Client: The target is a DinB family protein from Marinoscillum: MNRKIQVHYDRLQAGKESLFRQLQPCSEDQLRWKPMGNQWSVLQVLDHLHFAESGSLNYCKKKLLAGDQMPRASLFNSVRMEVYDIILYSRIKIKAPAVVISPSNERNLEEMKSLFDQTSDDLKAFLDEYPDEFLNKGIYKHPMAGRITLPAMVKFFNAHLIHHRHQINRLLHQQA

The starting minibinder has 78 residues: DDELDKYITIVIIEELDGYYRITIILFRRDEDDPDKYKFIVKKSFEVPEDNTGNLFKKLDKALDELFEEAEEKEKEEQ

Computed backbone of the complex, before any changes:
């Protein structure tokens, strides 16, 4: 794995481990509880995080087939992504897009951990074999930043995890 | 990768009475001294704490203006 990606992958894994450690003592009722007004439960936030990452990885696997014909990431998109990451790390509450498929509330914490671990292993395998010559390619299409590089995508996964960890913390606080 | 190495972006988030102020500041590395940075441009916008629905729209506009101004300043220096 290229060092530019490795630092973000290691941070992402540590963040996931910390999150599941935080949730381990929670009861299933706490994790499935839905606040009023169409808000997500903790388990639904986890389901969203999982499918966001697995879907993004699948997109990249397909896009890699284009090889040298992958578009380049622009400096403009890279700076946009950096600014969006900083906002996502912050505690500013951001409303989800209006057209979002509701995440599942059916899986328990152990099942979600298993899915997270599987996606982490699949991501690692992809990142380990990613050619250094493609590091500047815009392999991932971010819905707000546009075409970004693979290192920027993994960095975004960290910001996305932290953003939703703030949401999970608010859900747990509402139940206290 | 040398494109990101040319620039440093600073984001300042201020929590004020009833709103957030977000400031984006762009610096460029000095070509002759890698330890020095030149201020290029900054843009600020506000969003109410109780209605952040327009945050990303305002952010997109601020970033577009910031890059347009940065390109103009770089042309003037060359």
């Amino acid at each position: 794995m290229n060092r530019k990606i490795q630092v973000h992958y290691d941070r992402l894994q540590a963040g996931k481990e910390s999150l599941f450690r935080q949730l381990q003592p929670c009861s299933e009722d706490q994790l499935r509880w839905k606040p009023m007004g169409n808000q997500w439960s903790v388990l639904q936030v986890l389901d969203h995080l999982h499918f966001a990452e697995s879907g993004s990885l699948n997109y990249c696997k397909k896009k890699l087939l284009a090889g040298d014909q992958m578009p380049r990431a622009s400096l403009f998109n890279s700076v946009r992504m950096e600014v969006y990451d900083i906002i996502l790390y912050s505690r500013i509450k951001i409303k989800a897009p209006a057209v979002v498929i509701s995440p599942s509330n059916e899986r328990n914490l152990e099942e979600m951990k298993s899915l997270f671990d599987q996606t982490s292993d699949d991501l690692k395998a992809f990142l380990d074999e990613y050619p250094d010559e493609f590091l500047n390619k815009g392999i991932y299409k971010h819905p707000m930043a546009g075409r970004i590089t693979l290192p920027a995508m993994v960095k975004f996964f960290n910001a996305h995890l932290i953003h939703h960890r703030h949401q999970i913390n608010r859900l747990l606080h509402q139940q206290a | 990768d040398d494109e990101l190495d040319k620039y440093i972006t600073i984001v300042i988030i201020e929590e004020l009475d009833g709103y957030y102020r977000i400031t984006i500041i762009l610096f460029r590395r000095d070509e002759d001294d890698p330890d020095k940075y030149k201020f290029i441009v900054k843009k600020s916008f506000e969003v109410p704490e109780d209605n952040t629905g327009n945050l990303f729209k305002k952010l997109d506009k601020a970033l577009d203006e910031l890059f347009e101004e940065a390109e103009e300043k770089e042309k003037e220096e060359q």

Where does it sit?

Consultant: Along a helical stretch of the target from Leu75 to Ile87, and on nearby loops bearing Ile92, Asn136 and Met144. The site is largely hydrophobic, with charges at Arg80 and Glu82. All structures and outcomes here are computed rather than measured.

Client: With the starting design as the reference, is binding gained or reduced by swapping binder Glu3 to Gln, Leu63 to Ser and Phe67 to Arg?

Consultant: Reduced, in the prediction. Ser63 hydrogen-bonds to target Arg80 but loses leucine's contact with Val83, while Arg67 keeps target Phe76 and loses Val79. Binder position 3 stays peripheral. Losing hydrophobic cover probably hurts, though no swap is isolated.

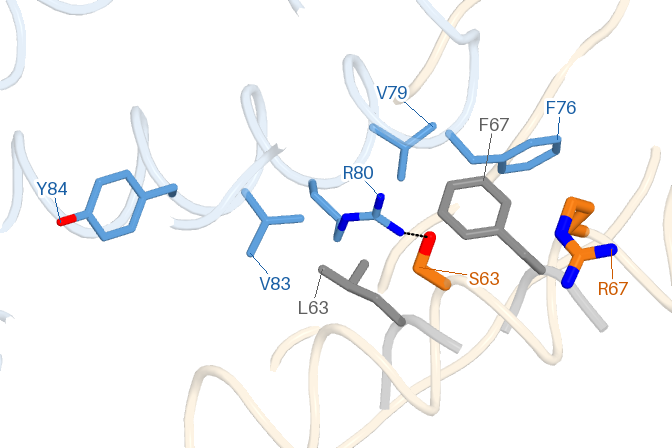
Leu63 to Ser and Phe67 to Arg near target Phe76, Val79, Arg80 and Val83, with old side chains gray, new ones orange and target residues blue. Each close-up shows one of several predicted models, with close polar atoms joined by dashes; the text follows the consensus of the predictions, so the two can differ.

Client: Do Tyr20 to Ile, Phe56 to Ile and Phe67 to Tyr strengthen binding?

Consultant: No, predicted binding gets far weaker. Phe56 spans target Tyr84, Ile94 and Met144, whereas the smaller Ile56 reaches only Met144. Tyr67 loses target Val79, and Ile20 keeps target Ile92. Any of the three could contribute.

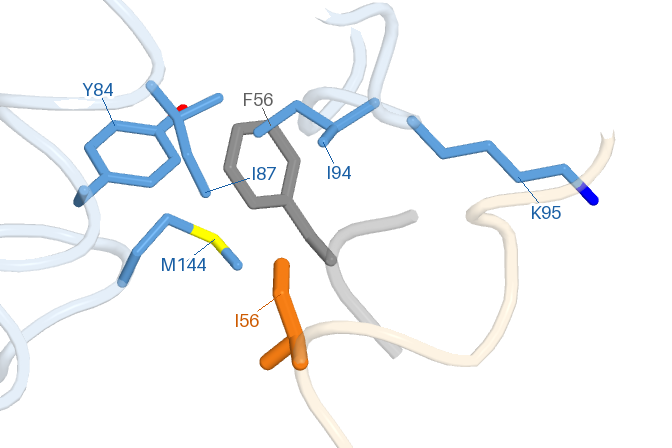
Phe56 to Ile beside target Tyr84, Ile94 and Met144.

Client: Is binding impaired by Ile22 to Gly?

Consultant: Yes, it is predicted to be. Ile22, on the binder's second strand, rests against target Ile87. Glycine removes that contact and may also loosen the strand.

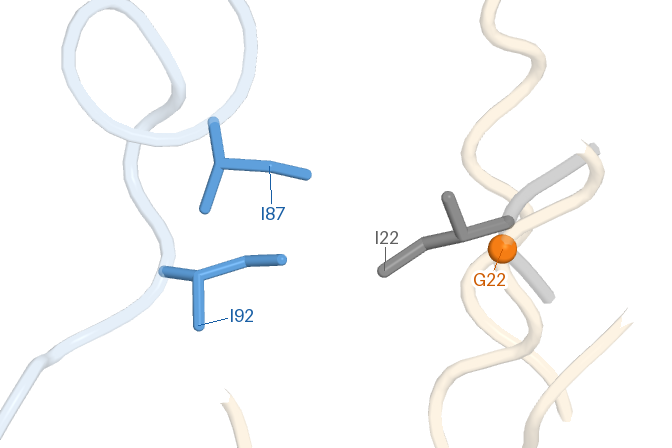
Ile22 to Gly near target Ile87 and Ile92.

Client: Is binding gained or reduced with Leu4 to Lys, Tyr7 to Leu and Ile22 to Leu?

Consultant: Neither; computed binding is about unchanged. All three keep their target partners, and Lys4 adds a salt bridge to target Glu82, while binder Ile13 loses target Ile87. The reference stays.

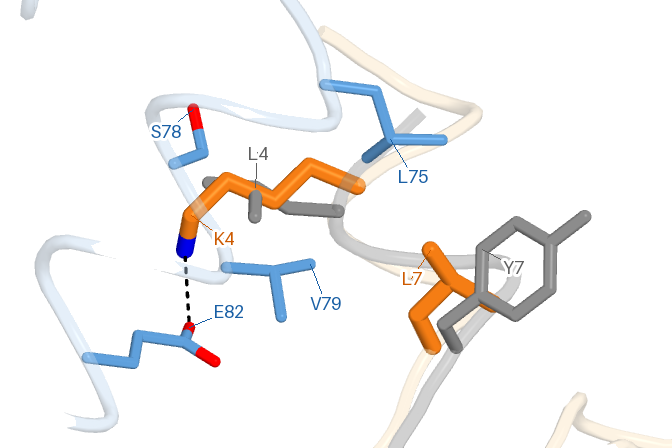
Leu4 to Lys and Tyr7 to Leu near target Leu75, Ser78 and Glu82.

Client: Does Asp1 to Asn strengthen binding?

Consultant: No, modelled binding stays about the same. The backbone hydrogen bond from the binder's tip to target Asn136 disappears, suggesting it contributes little.

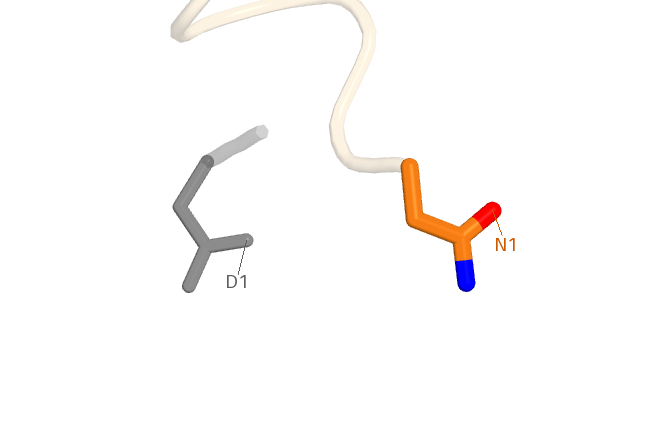
Asp1 to Asn, with the old binder laid onto the new pose and no target residue close enough to draw.

Client: Is binding impaired by Ile24 to Tyr, Phe56 to Val and Leu63 to Asp?

Consultant: Yes, severely, in the prediction. This design cannot be placed reliably, so there are no new contacts to interpret. The original residues cover target Arg80, Val83, Tyr84, Ile94 and Met144; crowding, a cavity or a buried charge could each disturb that fit.

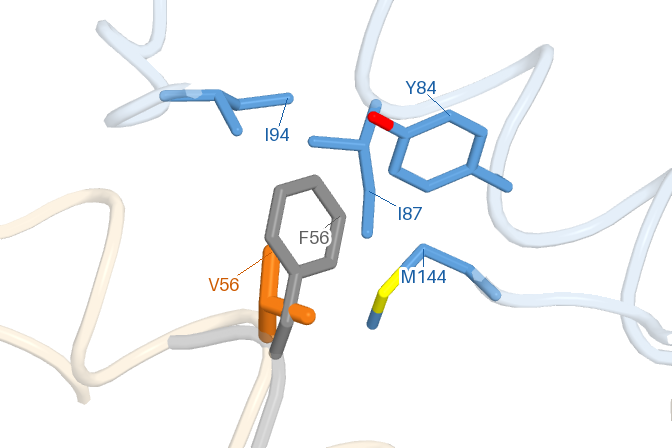
Phe56 to Val near target Tyr84, Ile94 and Met144.

Client: Do we gain or lose with Glu3 to Ile, Tyr7 to Leu and Phe56 to Tyr?

Consultant: Neither; expected binding is much the same. Ile3 settles against target Leu75 as Leu7 nearly lets go of it. Tyr56 retains target Tyr84, Ile94 and Met144, suggesting either aromatic ring fits.

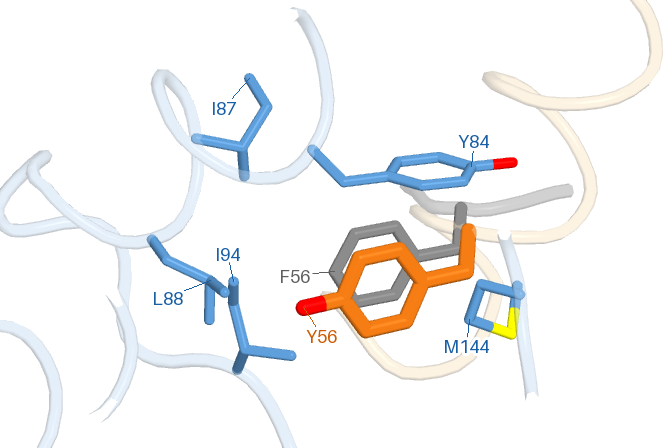
Phe56 to Tyr among target Tyr84, Ile94 and Met144.

Client: Does Leu55 to Ile strengthen binding?

Consultant: Yes, predicted binding is far stronger. In the binder's helix, Leu55 meets only target Ile92, while Ile55 also reaches Ile87. Branching closer to the backbone seems to suit this hydrophobic patch. Elsewhere, binder Asp5 gains a salt bridge to target Lys4, though binder Leu59 and Asp60 lose target Tyr84. This design becomes the reference.

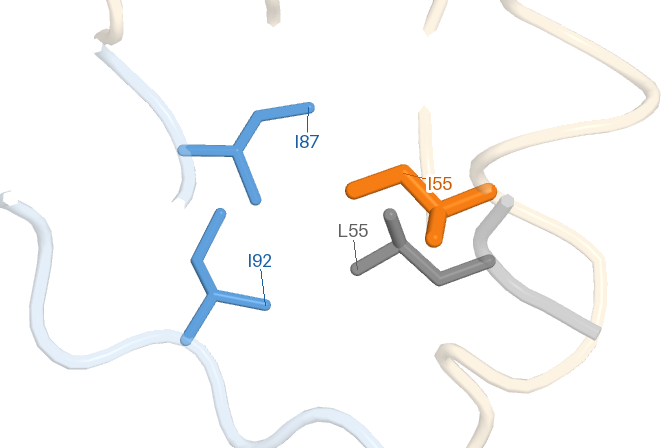
Leu55 to Ile beside target Ile87 and Ile92.

Client: Is binding impaired by Leu4 to Ile?

Consultant: Yes, the computed loss is large. Leu4, in the binder's opening loop, contacts target Ala73, Leu75 and Asn136; here Ile4 meets only target Ser78. Binder Asp5 also loses its salt bridge, so this particular loop sequence probably seats poorly.

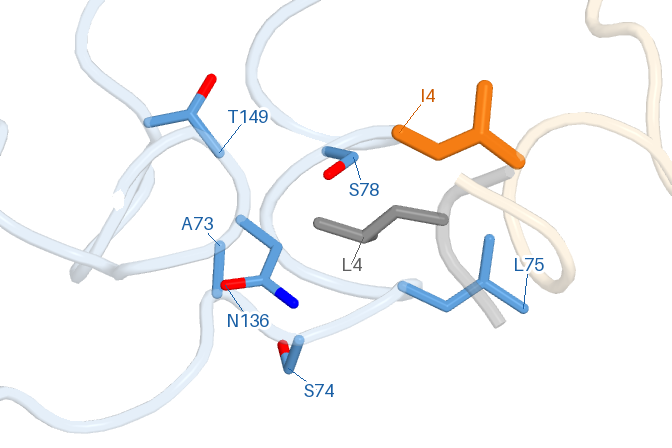
Leu4 to Ile near target Ala73, Leu75, Ser78 and Asn136.

Client: Is binding gained or reduced with Asp2 to Asn, Asp5 to Glu and Tyr20 to Ile?

Consultant: Reduced, as modelled. Glu5 trades the salt bridge with target Lys4 for a hydrogen bond to target Asn136, and Asn2 remains marginal. Ile20 keeps target Ile92, but binder Thr52 loses its contact there. The causes cannot be separated.

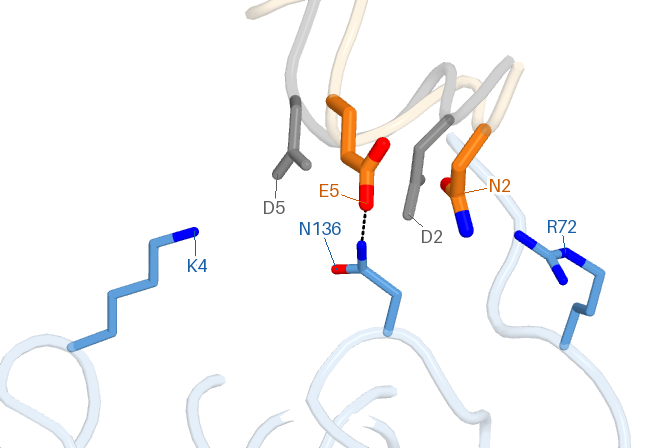
Asp5 to Glu and Asp2 to Asn near target Lys4, Arg72 and Asn136.

Client: Does Asp60 to Leu strengthen binding?

Consultant: No, it is expected to get much weaker. The binder's helix loses Asp60's salt bridge with target Arg80. Leucine finds target Met144 instead, apparently a poor substitute for pairing those charges.

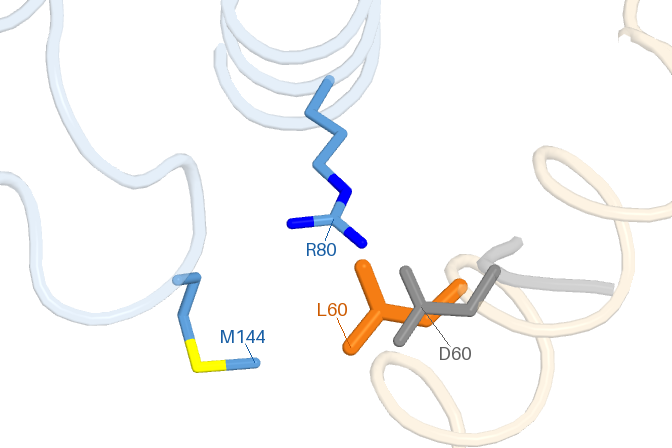
Asp60 to Leu near target Arg80 and Met144.

Client: Is binding impaired by Asp2 to Leu, Leu4 to Ile and Val11 to Ile?

Consultant: Not at all; predicted binding is enhanced, making this the new reference. Where Asp2 only grazes target Asn136, Leu2 lies against target Leu75. Ile4 now spans target Ala73, Ser74, Leu75 and Ser78, and Ile11 keeps target Glu82, Val83 and Ile86. Since Ile4 alone fares badly, context matters: perhaps Leu2 helps seat the loop.

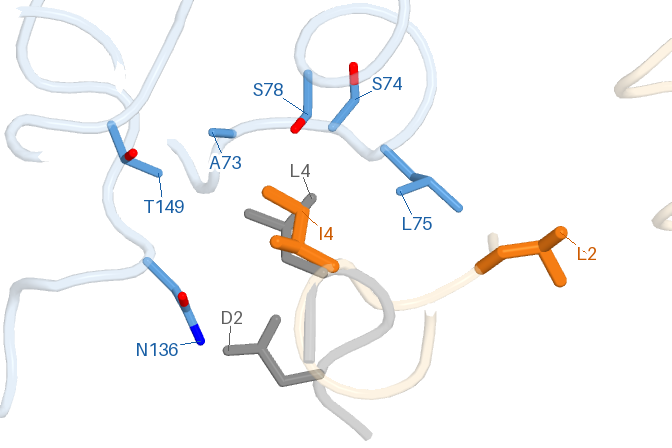
Leu4 to Ile and Asp2 to Leu near target Ala73, Ser74, Leu75 and Ser78.

Client: Is binding gained or reduced with Ile11 to Val, Tyr20 to Trp and Asp64 to Glu?

Consultant: Neither, by the prediction, so the reference stands. Val11 loses target Glu82, Trp20 adds target Arg91, and Glu64 leans more fully on target Phe76. Binder Glu15 pairs with target Arg91, but binder Ile22 loses target Ile87. These changes may cancel.

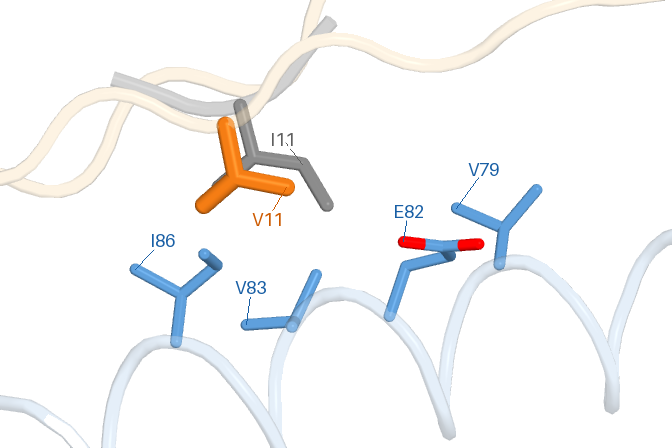
Ile11 to Val near target Glu82, Val83 and Ile86.

Client: Do Leu2 to Asp, Ile4 to Met and Asp60 to Glu strengthen binding?

Consultant: No, computed binding is far weaker. Asp2 leaves target Leu75, and Met4 merely brushes target Ala73. Glu60 keeps the salt bridge to target Arg80 and hydrogen-bonds to target Tyr84, so the loosened loop is the likelier cause.

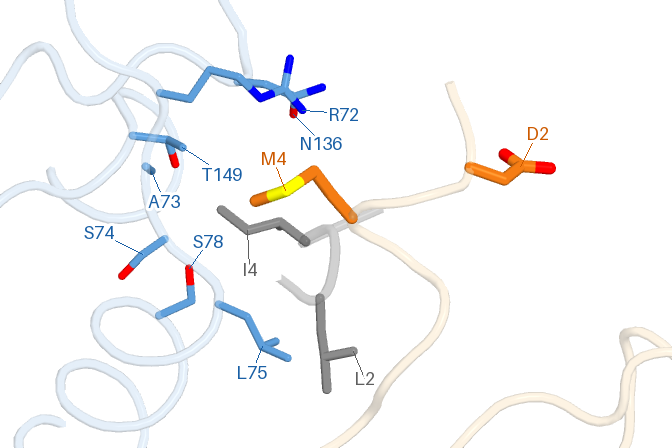
Ile4 to Met and Leu2 to Asp near target Ala73, Leu75 and Ser78.

Client: Is binding impaired by Asp5 to Glu alone?

Consultant: Yes, as modelled. In this reference, Asp5 hydrogen-bonds to target Asn136; the longer Glu5 only skims target Arg72 and Asn136. Some contacts with target Ile87 and Ile92 also go. With charge unchanged, length seems to matter.

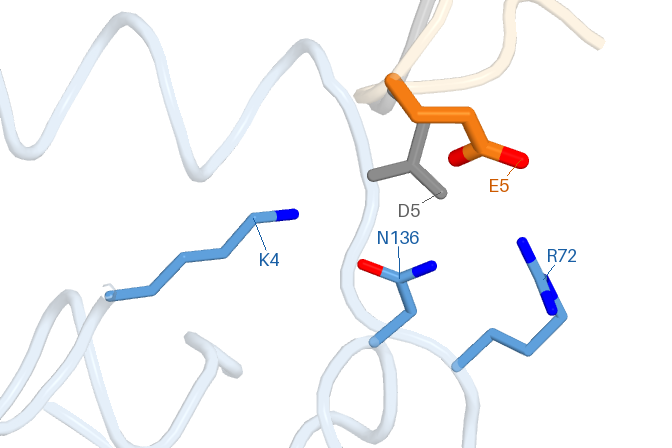
Asp5 to Glu near target Lys4, Arg72 and Asn136.

Client: Which design is best overall?

Consultant: The one carrying Asp2 to Leu, Leu4 to Ile, Val11 to Ile and Leu55 to Ile. It is predicted to bind far better than the start, with a confidently modelled interface.

Its sequence is: DLEIDKYITIIIIEELDGYYRITIILFRRDEDDPDKYKFIVKKSFEVPEDNTGNIFKKLDKALDELFEEAEEKEKEEQ

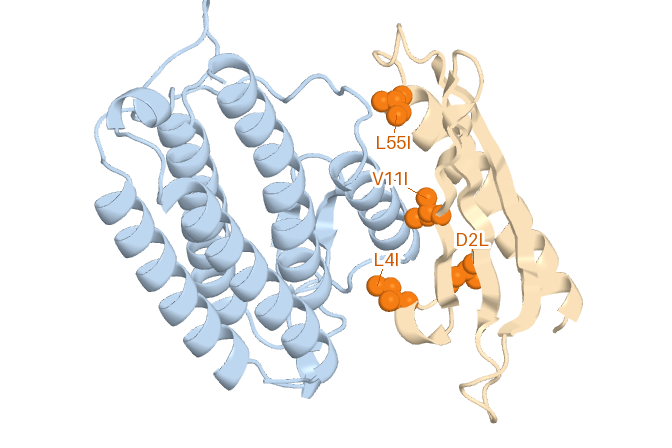
The whole final complex, with the target pale blue, the binder pale orange and side chains that differ from the start as orange spheres.

Client: What does this target want from a binder?

Consultant: The predictions favor a broad hydrophobic face. Single swaps support binder Ile55 against target Ile87 and Ile92, and an aliphatic side chain at binder position 22 against Ile87. They also support two binder acids: Asp60 paired with target Arg80, and the short Asp5 near target Asn136.

Grouped swaps suggest, less firmly, an aromatic ring at binder position 56, nonpolar residues at 63 and 67, and Leu2 together with Ile4 around target Leu75. On the binder, the predictions favor avoiding glycine at 22, leucine at 60, glutamate at 5, smaller side chains at 56, polar ones at 63 and 67, and Ile4 without its accompanying swaps.